Scientist: A phenylalanine near the target's tail stands out in a site built largely from strands. The target is the ATPase component of a bacterial ABC-type multidrug transport system.

Target sequence: MSREARLYVLDEPIGGVDPAARDYILNTIINNYPPTSTVLISTHLISDIEPILDEIIFLKDGKVVRQGNVDDIRYESGESIDQLFRQEFKA

Starting minibinder: MRVRIRRRNGEPVIVFDPDDDDEAIREAARQALEFLGVKPDEETIEKIAEVFRKAAAGEKSKVIISRDN

Modelled complex:
């Protein structure tokens, strides 16, 4: 049994992808990484990816402006992650 | 120090030993952020290092980093 931890880093994995293919790529991410691994995903397409998230880190100008467990954050704020992203970044 | 970065289909896979010290874990966090094009400050490095420490403890996570660019 391996004692090594693995972290997979994906940069905008669904950016530039046809909307019809986005669900396929997200399901591939969910299903193809070992259960002992962590996947770090950089994206601005929050509503598309929110169903698979466990934790979030919002960065603004290289600084963490929010971090936490998705379930906890939604419980505490009463809002979806996409709503919180829009609030933090004044899109 | 056992932090290594490998490539899988052109994307980095960070591999580290659960027994690595905090400096090694923070360096892995810094390299991951630089790959993503983020100029990290110390707080950001520490937050990502926390994710790595959870992974070393066997906690599985899908974590998003979202940024304004």

Colleague: The structures and outcomes here are model predictions, so experiments might show something different. Each step edits the parent sequence, the best binder so far.

Scientist: What do Lys60→Pro and Ile65→Leu do?

Colleague: They are predicted to boost binding and are kept. Binder loop position 60 shifts from target Pro35 and Thr36 to Thr36 and Ser37. On the binder's third strand, Leu65 loses target Leu40 and a backbone bond to Thr43. Proline may compensate by stiffening the loop.

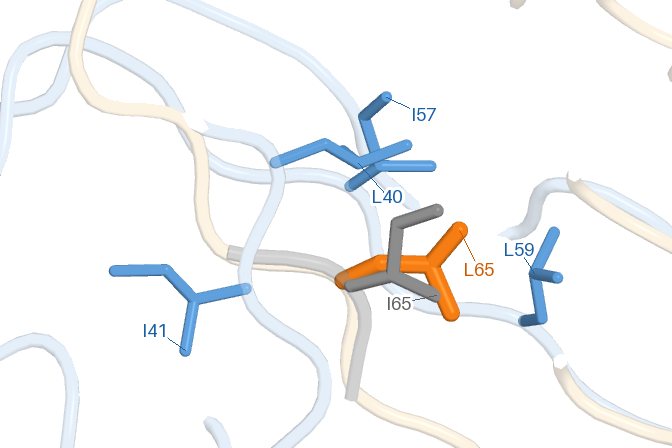
Ile65→Leu near target Leu40 and Leu59, with the old side chain gray, the new orange and target residues blue. Only one of the repeated predictions is pictured each time, with dashes for its possible hydrogen bonds; the description keeps to bonds found in a majority of the models.

Scientist: And Lys47→Arg, Lys62→Arg and Ser66→Ala?

Colleague: Predicted affinity is about level, so the parent sequence stays. On the binder's second helix, Arg47 adds a hydrogen bond to target Gln67. Its third strand changes partners: Arg62 reaches the target backbone around Tyr33, while Ala66 pairs with target Ile41 instead of Ile57 and Leu59.

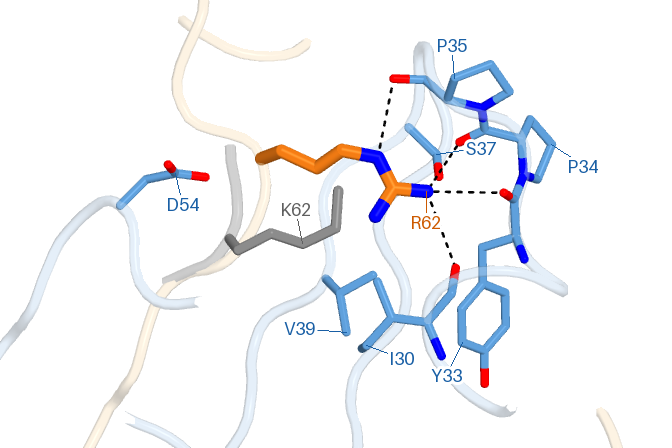
Lys62→Arg near target Ile30, Tyr33 and Pro35.

Scientist: What about Leu36→Ile with Asp68→Glu?

Colleague: Predicted binding holds steady, and neither is kept. Ile36, on the binder's first helix, loses target Val9. In the binder's tail, Glu68 escapes the like charge of target Asp61 but gives up backbone pairing with Leu59, perhaps an even trade.

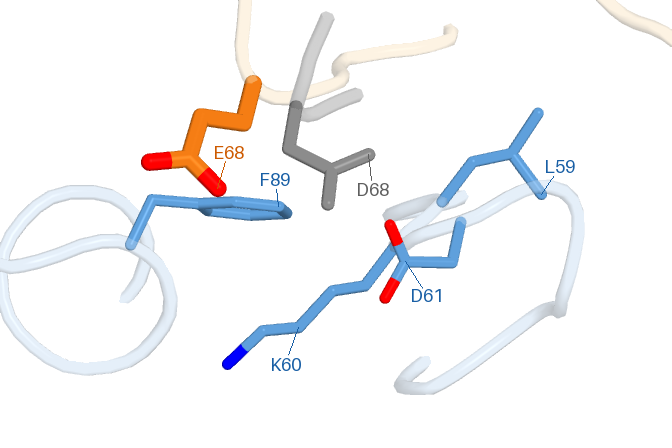
Asp68→Glu near target Leu59, Asp61 and Phe89.

Scientist: Thr44→Arg and Arg67→Val?

Colleague: They bring a predicted loss and are dropped. Binder Arg44 keeps its bond to target Gly62 but trades Val64 for Leu59. Binder Val67 still touches target Leu59, but its nonpolar side chain cannot hydrogen-bond to Ser42 as arginine does.

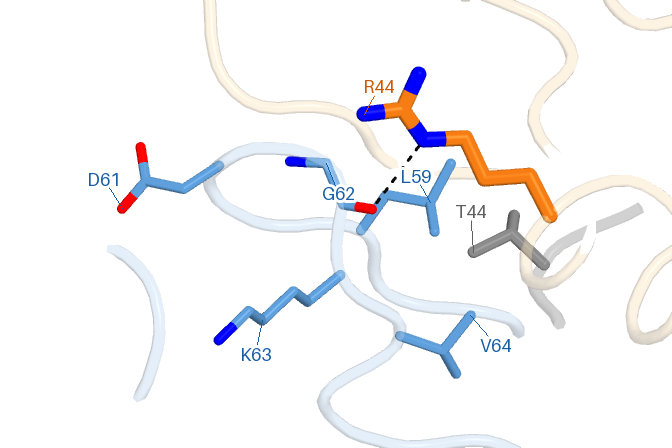
Thr44→Arg near target Leu59, Gly62 and Val64.

Scientist: How do Lys47→His, Ala55→Glu and Asp68→Ile fare?

Colleague: Predicted affinity is similar, so none carries forward. The binder's new Glu55 hydrogen-bonds to target Thr38 and the Arg6 backbone, and binder His47 reaches target Gln67. Against that, binder Ile68 loses pairing with target Leu59.

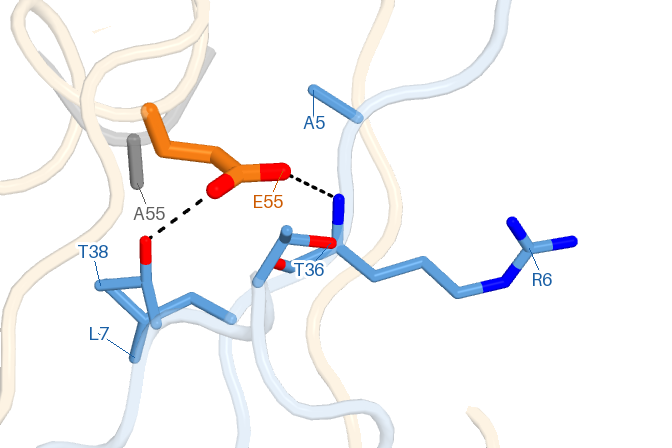
Ala55→Glu near target Ala5, Arg6 and Thr38.

Scientist: And the loop edits Arg8→Tyr and Asp41→Asn?

Colleague: Predicted binding is essentially unchanged, and the parent sequence stands. Both positions previously only graze the target. Now binder Tyr8 rests against target Tyr8 and Tyr33, and binder Asn41 bonds to target Gly62. The binder's second strand also slips in register, possibly offsetting these additions.

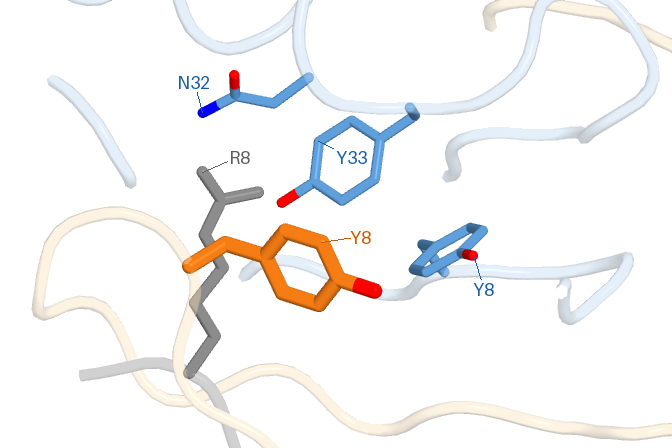
Arg8→Tyr near target Tyr8 and Tyr33, with the old binder overlaid on the new pose.

Scientist: What follows from Glu11→Ser and Ile64→Ala?

Colleague: Predicted affinity is higher, and both are adopted. Binder Ser11 loses target Leu10. Binder Ala64 keeps its backbone pairing and touches target Leu53, but sheds Thr43, Ile46 and Ile56. These contacts don't explain the gain.

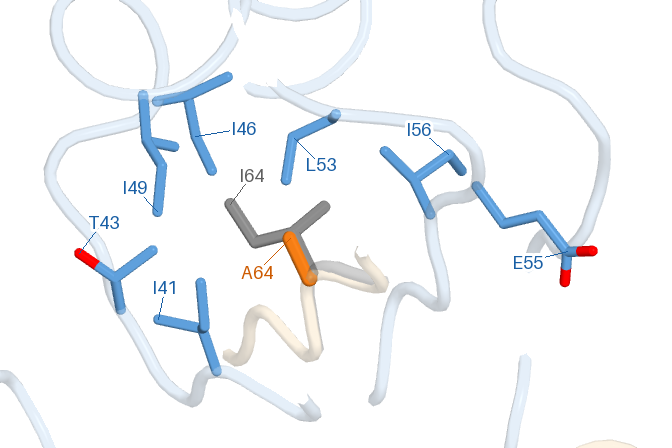
Ile64→Ala near target Ile46, Leu53 and Ile56.

Scientist: Now Lys62→Arg, Leu65→Ile and Ser66→Ala?

Colleague: That is a predicted gain, and all three stay. Binder Arg62 adds target Val39 and a bond to the Ser37 backbone, while binder Ile65 adds target Leu40 and Ile57. Binder Ala66 exchanges a hydrogen bond to target Thr43 for contact with Ile46 and Ile56, beside Phe58 and Phe85. Unlike in the second step, the strand keeps its pairing, which may let the methyl group exploit this nonpolar pocket.

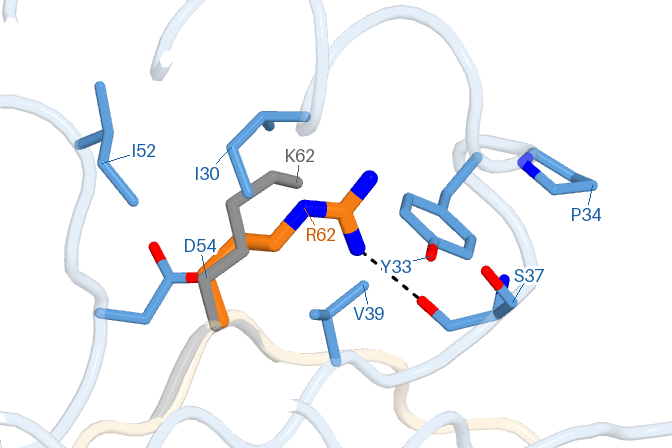
Lys62→Arg near target Ile30, Ser37, Val39 and Ile52.

Scientist: Thr44→Gly, Val63→Tyr and Arg67→Thr?

Colleague: Predicted affinity is far lower, so they are discarded. Binder Tyr63 adds target Thr38, but binder Gly44 loses target Val64, and binder Thr67 no longer pairs with target Thr43. Glycine may also loosen the second helix.

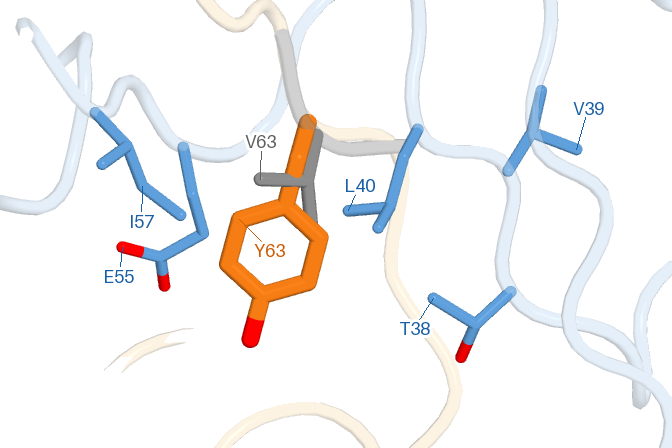
Val63→Tyr near target Thr38, Leu40 and Ile57.

Scientist: What about Ala55→Lys and Arg67→His?

Colleague: They are predicted to diminish binding sharply and are dropped. Binder Lys55 leaves target Thr38 for a salt bridge with target Glu55. Binder His67 reaches target Ser42 and Leu59 but loses pairing with Thr43, hinting again that this backbone bond matters.

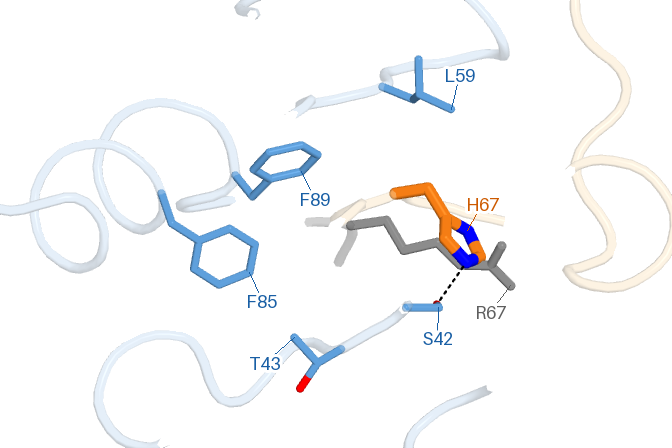
Arg67→His near target Ser42, Thr43 and Leu59.

Scientist: And Pro12→Ala, Ser61→Met and Asp68→Pro?

Colleague: They give a predicted gain and join the parent sequence. Binder Met61 keeps its backbone bonds and lays its longer side chain against target Asp54 and Glu55. Binder Ala12 and Pro68 retain target Val9 and Phe89, respectively. Elsewhere, binder Arg67 gains a salt bridge to target Asp11. No single edit can take the credit.

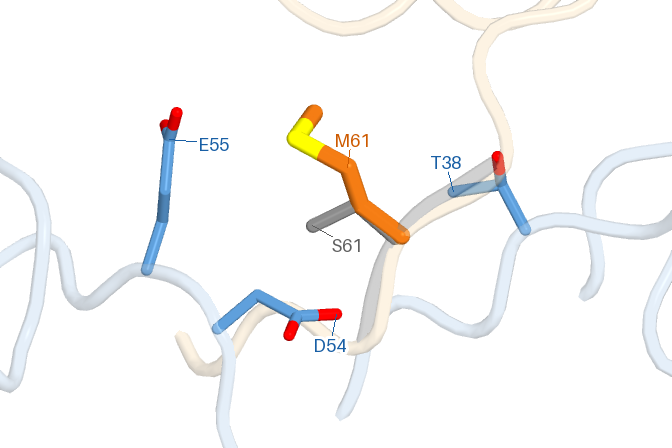
Ser61→Met near target Thr38, Asp54 and Glu55.

Scientist: How about Val15→Lys, Lys47→Tyr and Val51→Leu?

Colleague: A large predicted loss rules them out. Binder Lys15 puts positive charge beside target Arg6, a plausible source of repulsion. Binder Tyr47 swaps target Val64 for Ile57 and Gln67, while binder position 51 remains peripheral.

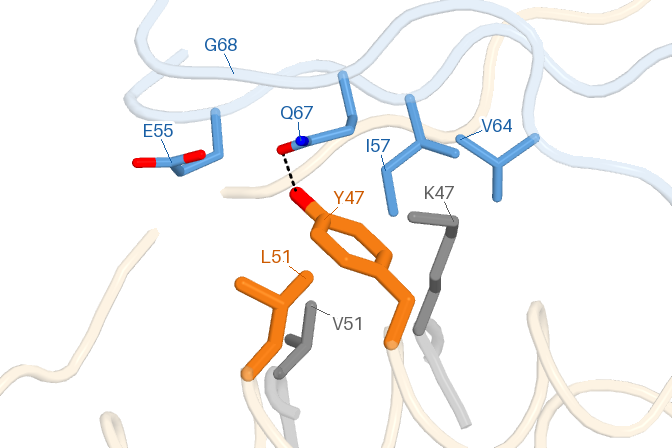
Lys47→Tyr and Val51→Leu near target Ile57, Val64 and Gln67.

Scientist: Val38→Tyr, Ile65→Leu and Arg67→Tyr?

Colleague: Predicted affinity is lower, and none is kept. Binder Tyr38 adds a bond to target Ser42, and binder Leu65 keeps the same partners. Binder Tyr67 still pairs with target Thr43 and reaches Glu12 and His44, but forfeits the Asp11 salt bridge, so arginine's charge may matter too.

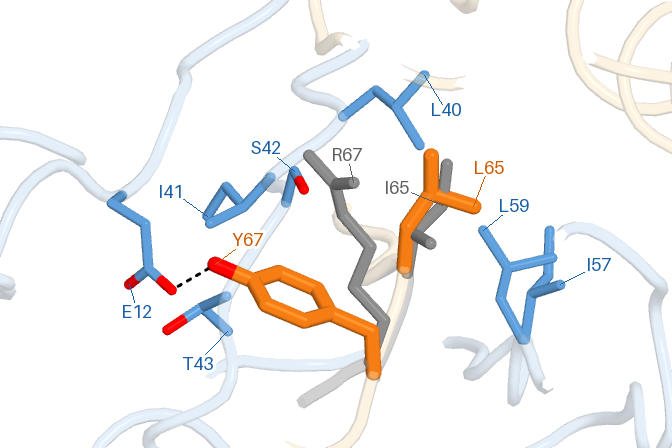
Ile65→Leu and Arg67→Tyr near target Glu12, Leu40 and Thr43.

Scientist: What do Phe16→Leu and Ala66→Ser do?

Colleague: They are predicted to diminish binding and are set aside. Binder Leu16 keeps its backbone bond to target Ala5 but loses the packing there. Binder Ser66 loses target Ile56, and its hydroxyl may be poorly satisfied among nonpolar neighbours.

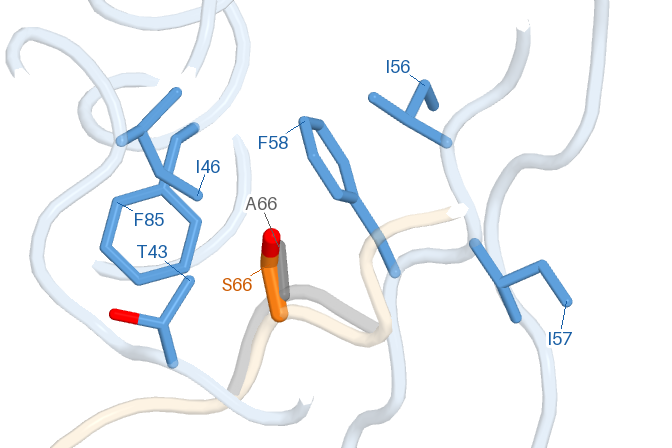
Ala66→Ser near target Ile46, Ile56 and Phe58.

Scientist: And Ala12→Pro, Ile14→Ala and Ile65→Met?

Colleague: The predicted loss is large, so the parent sequence stays. The binder's second strand slips: Pro12 loses target Val9, and Ala14 pairs there instead of with target Leu7. Binder Met65 loses target Ile57. Proline occupies position 12 in earlier parents, so I suspect the other edits, though neither is isolated.

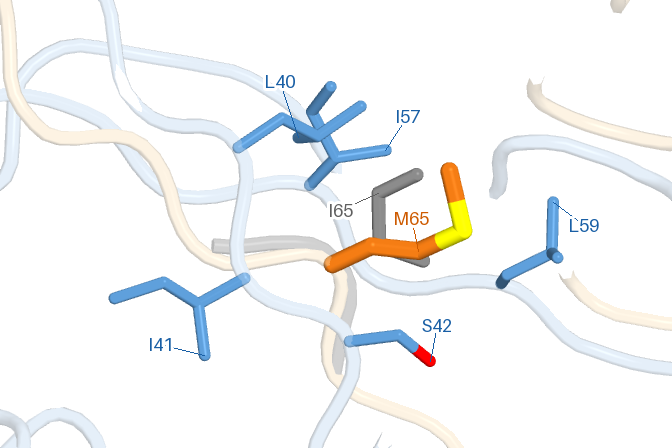
Ile65→Met near target Leu40, Ile57 and Leu59.

Scientist: Asp41→Ser with Ala66→Ser?

Colleague: Predicted affinity is much lower, and both are dropped. Binder Ser41 replaces a salt bridge to target Lys63 with a hydrogen bond to the Gly62 backbone. Binder Ser66 again loses target Ile56, and the missing charge pair may deepen the loss.

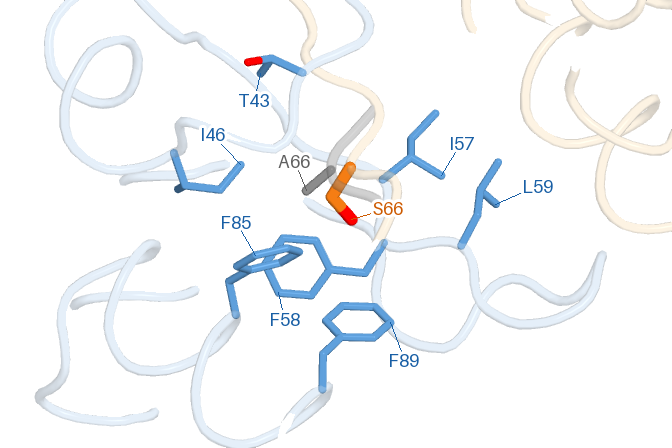
Ala66→Ser near target Ile46, Phe58 and Phe85.

Scientist: What about Ser11→Glu, Lys47→Arg and Ile48→Val?

Colleague: They are predicted to boost binding and are kept. Where serine only brushes the surface, binder Glu11 lies against target Leu10 and hydrogen-bonds to Tyr33. Binder Arg47 keeps target Val64 and bonds to Gln67, while binder Val48 stays marginal. Longer polar side chains may help, but context seems to matter, since Glu11 is removed in an earlier gain and Arg47 appears in a neutral step.

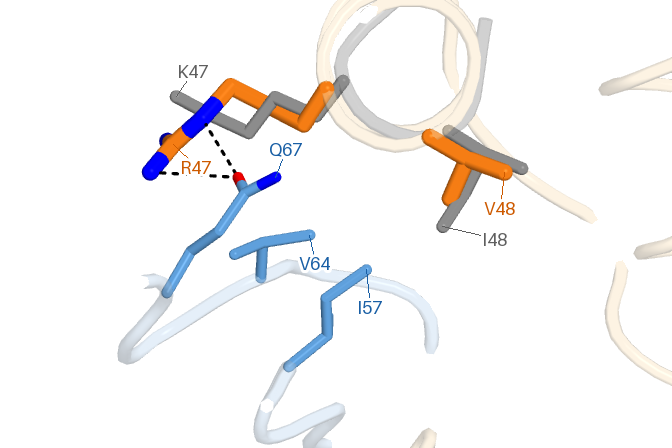
Lys47→Arg and Ile48→Val near target Ile57, Val64 and Gln67.

Scientist: Which design comes out best overall?

Colleague: This one, with predicted affinity far higher than at the start: MRVRIRRRNGEAVIVFDPDDDDEAIREAARQALEFLGVKPDEETIERVAEVFRKAAAGEPMRVAIARPN

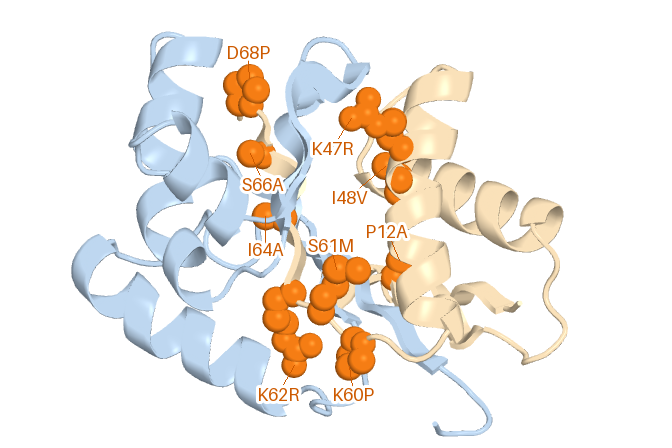
The final complex, with the target pale blue, the binder pale orange and side chains that differ from the start as orange spheres.

Scientist: So what does this target want from a binder?

Colleague: The predictions favor backbone pairing in register: binder positions 61 to 67 between target stretches 39 to 43 and 54 to 59, and binder positions 10 to 16 along target Ala5 to Asp11.

Side-chain preferences are inferred, because the edits come in groups. On the binder, they point to small alanines at 64 and 66, branched hydrophobics at 14, 63 and 65, and phenylalanine at 16. They also favor binder Arg62 near target Ser37, binder Asp41 opposite target Lys63, and binder Arg67 opposite target Asp11. Every replacement of that last arginine accompanies a predicted loss, so the predictions discourage changing it, as they do returning serine to the nonpolar pocket at binder position 66 or putting lysine at position 15, beside target Arg6.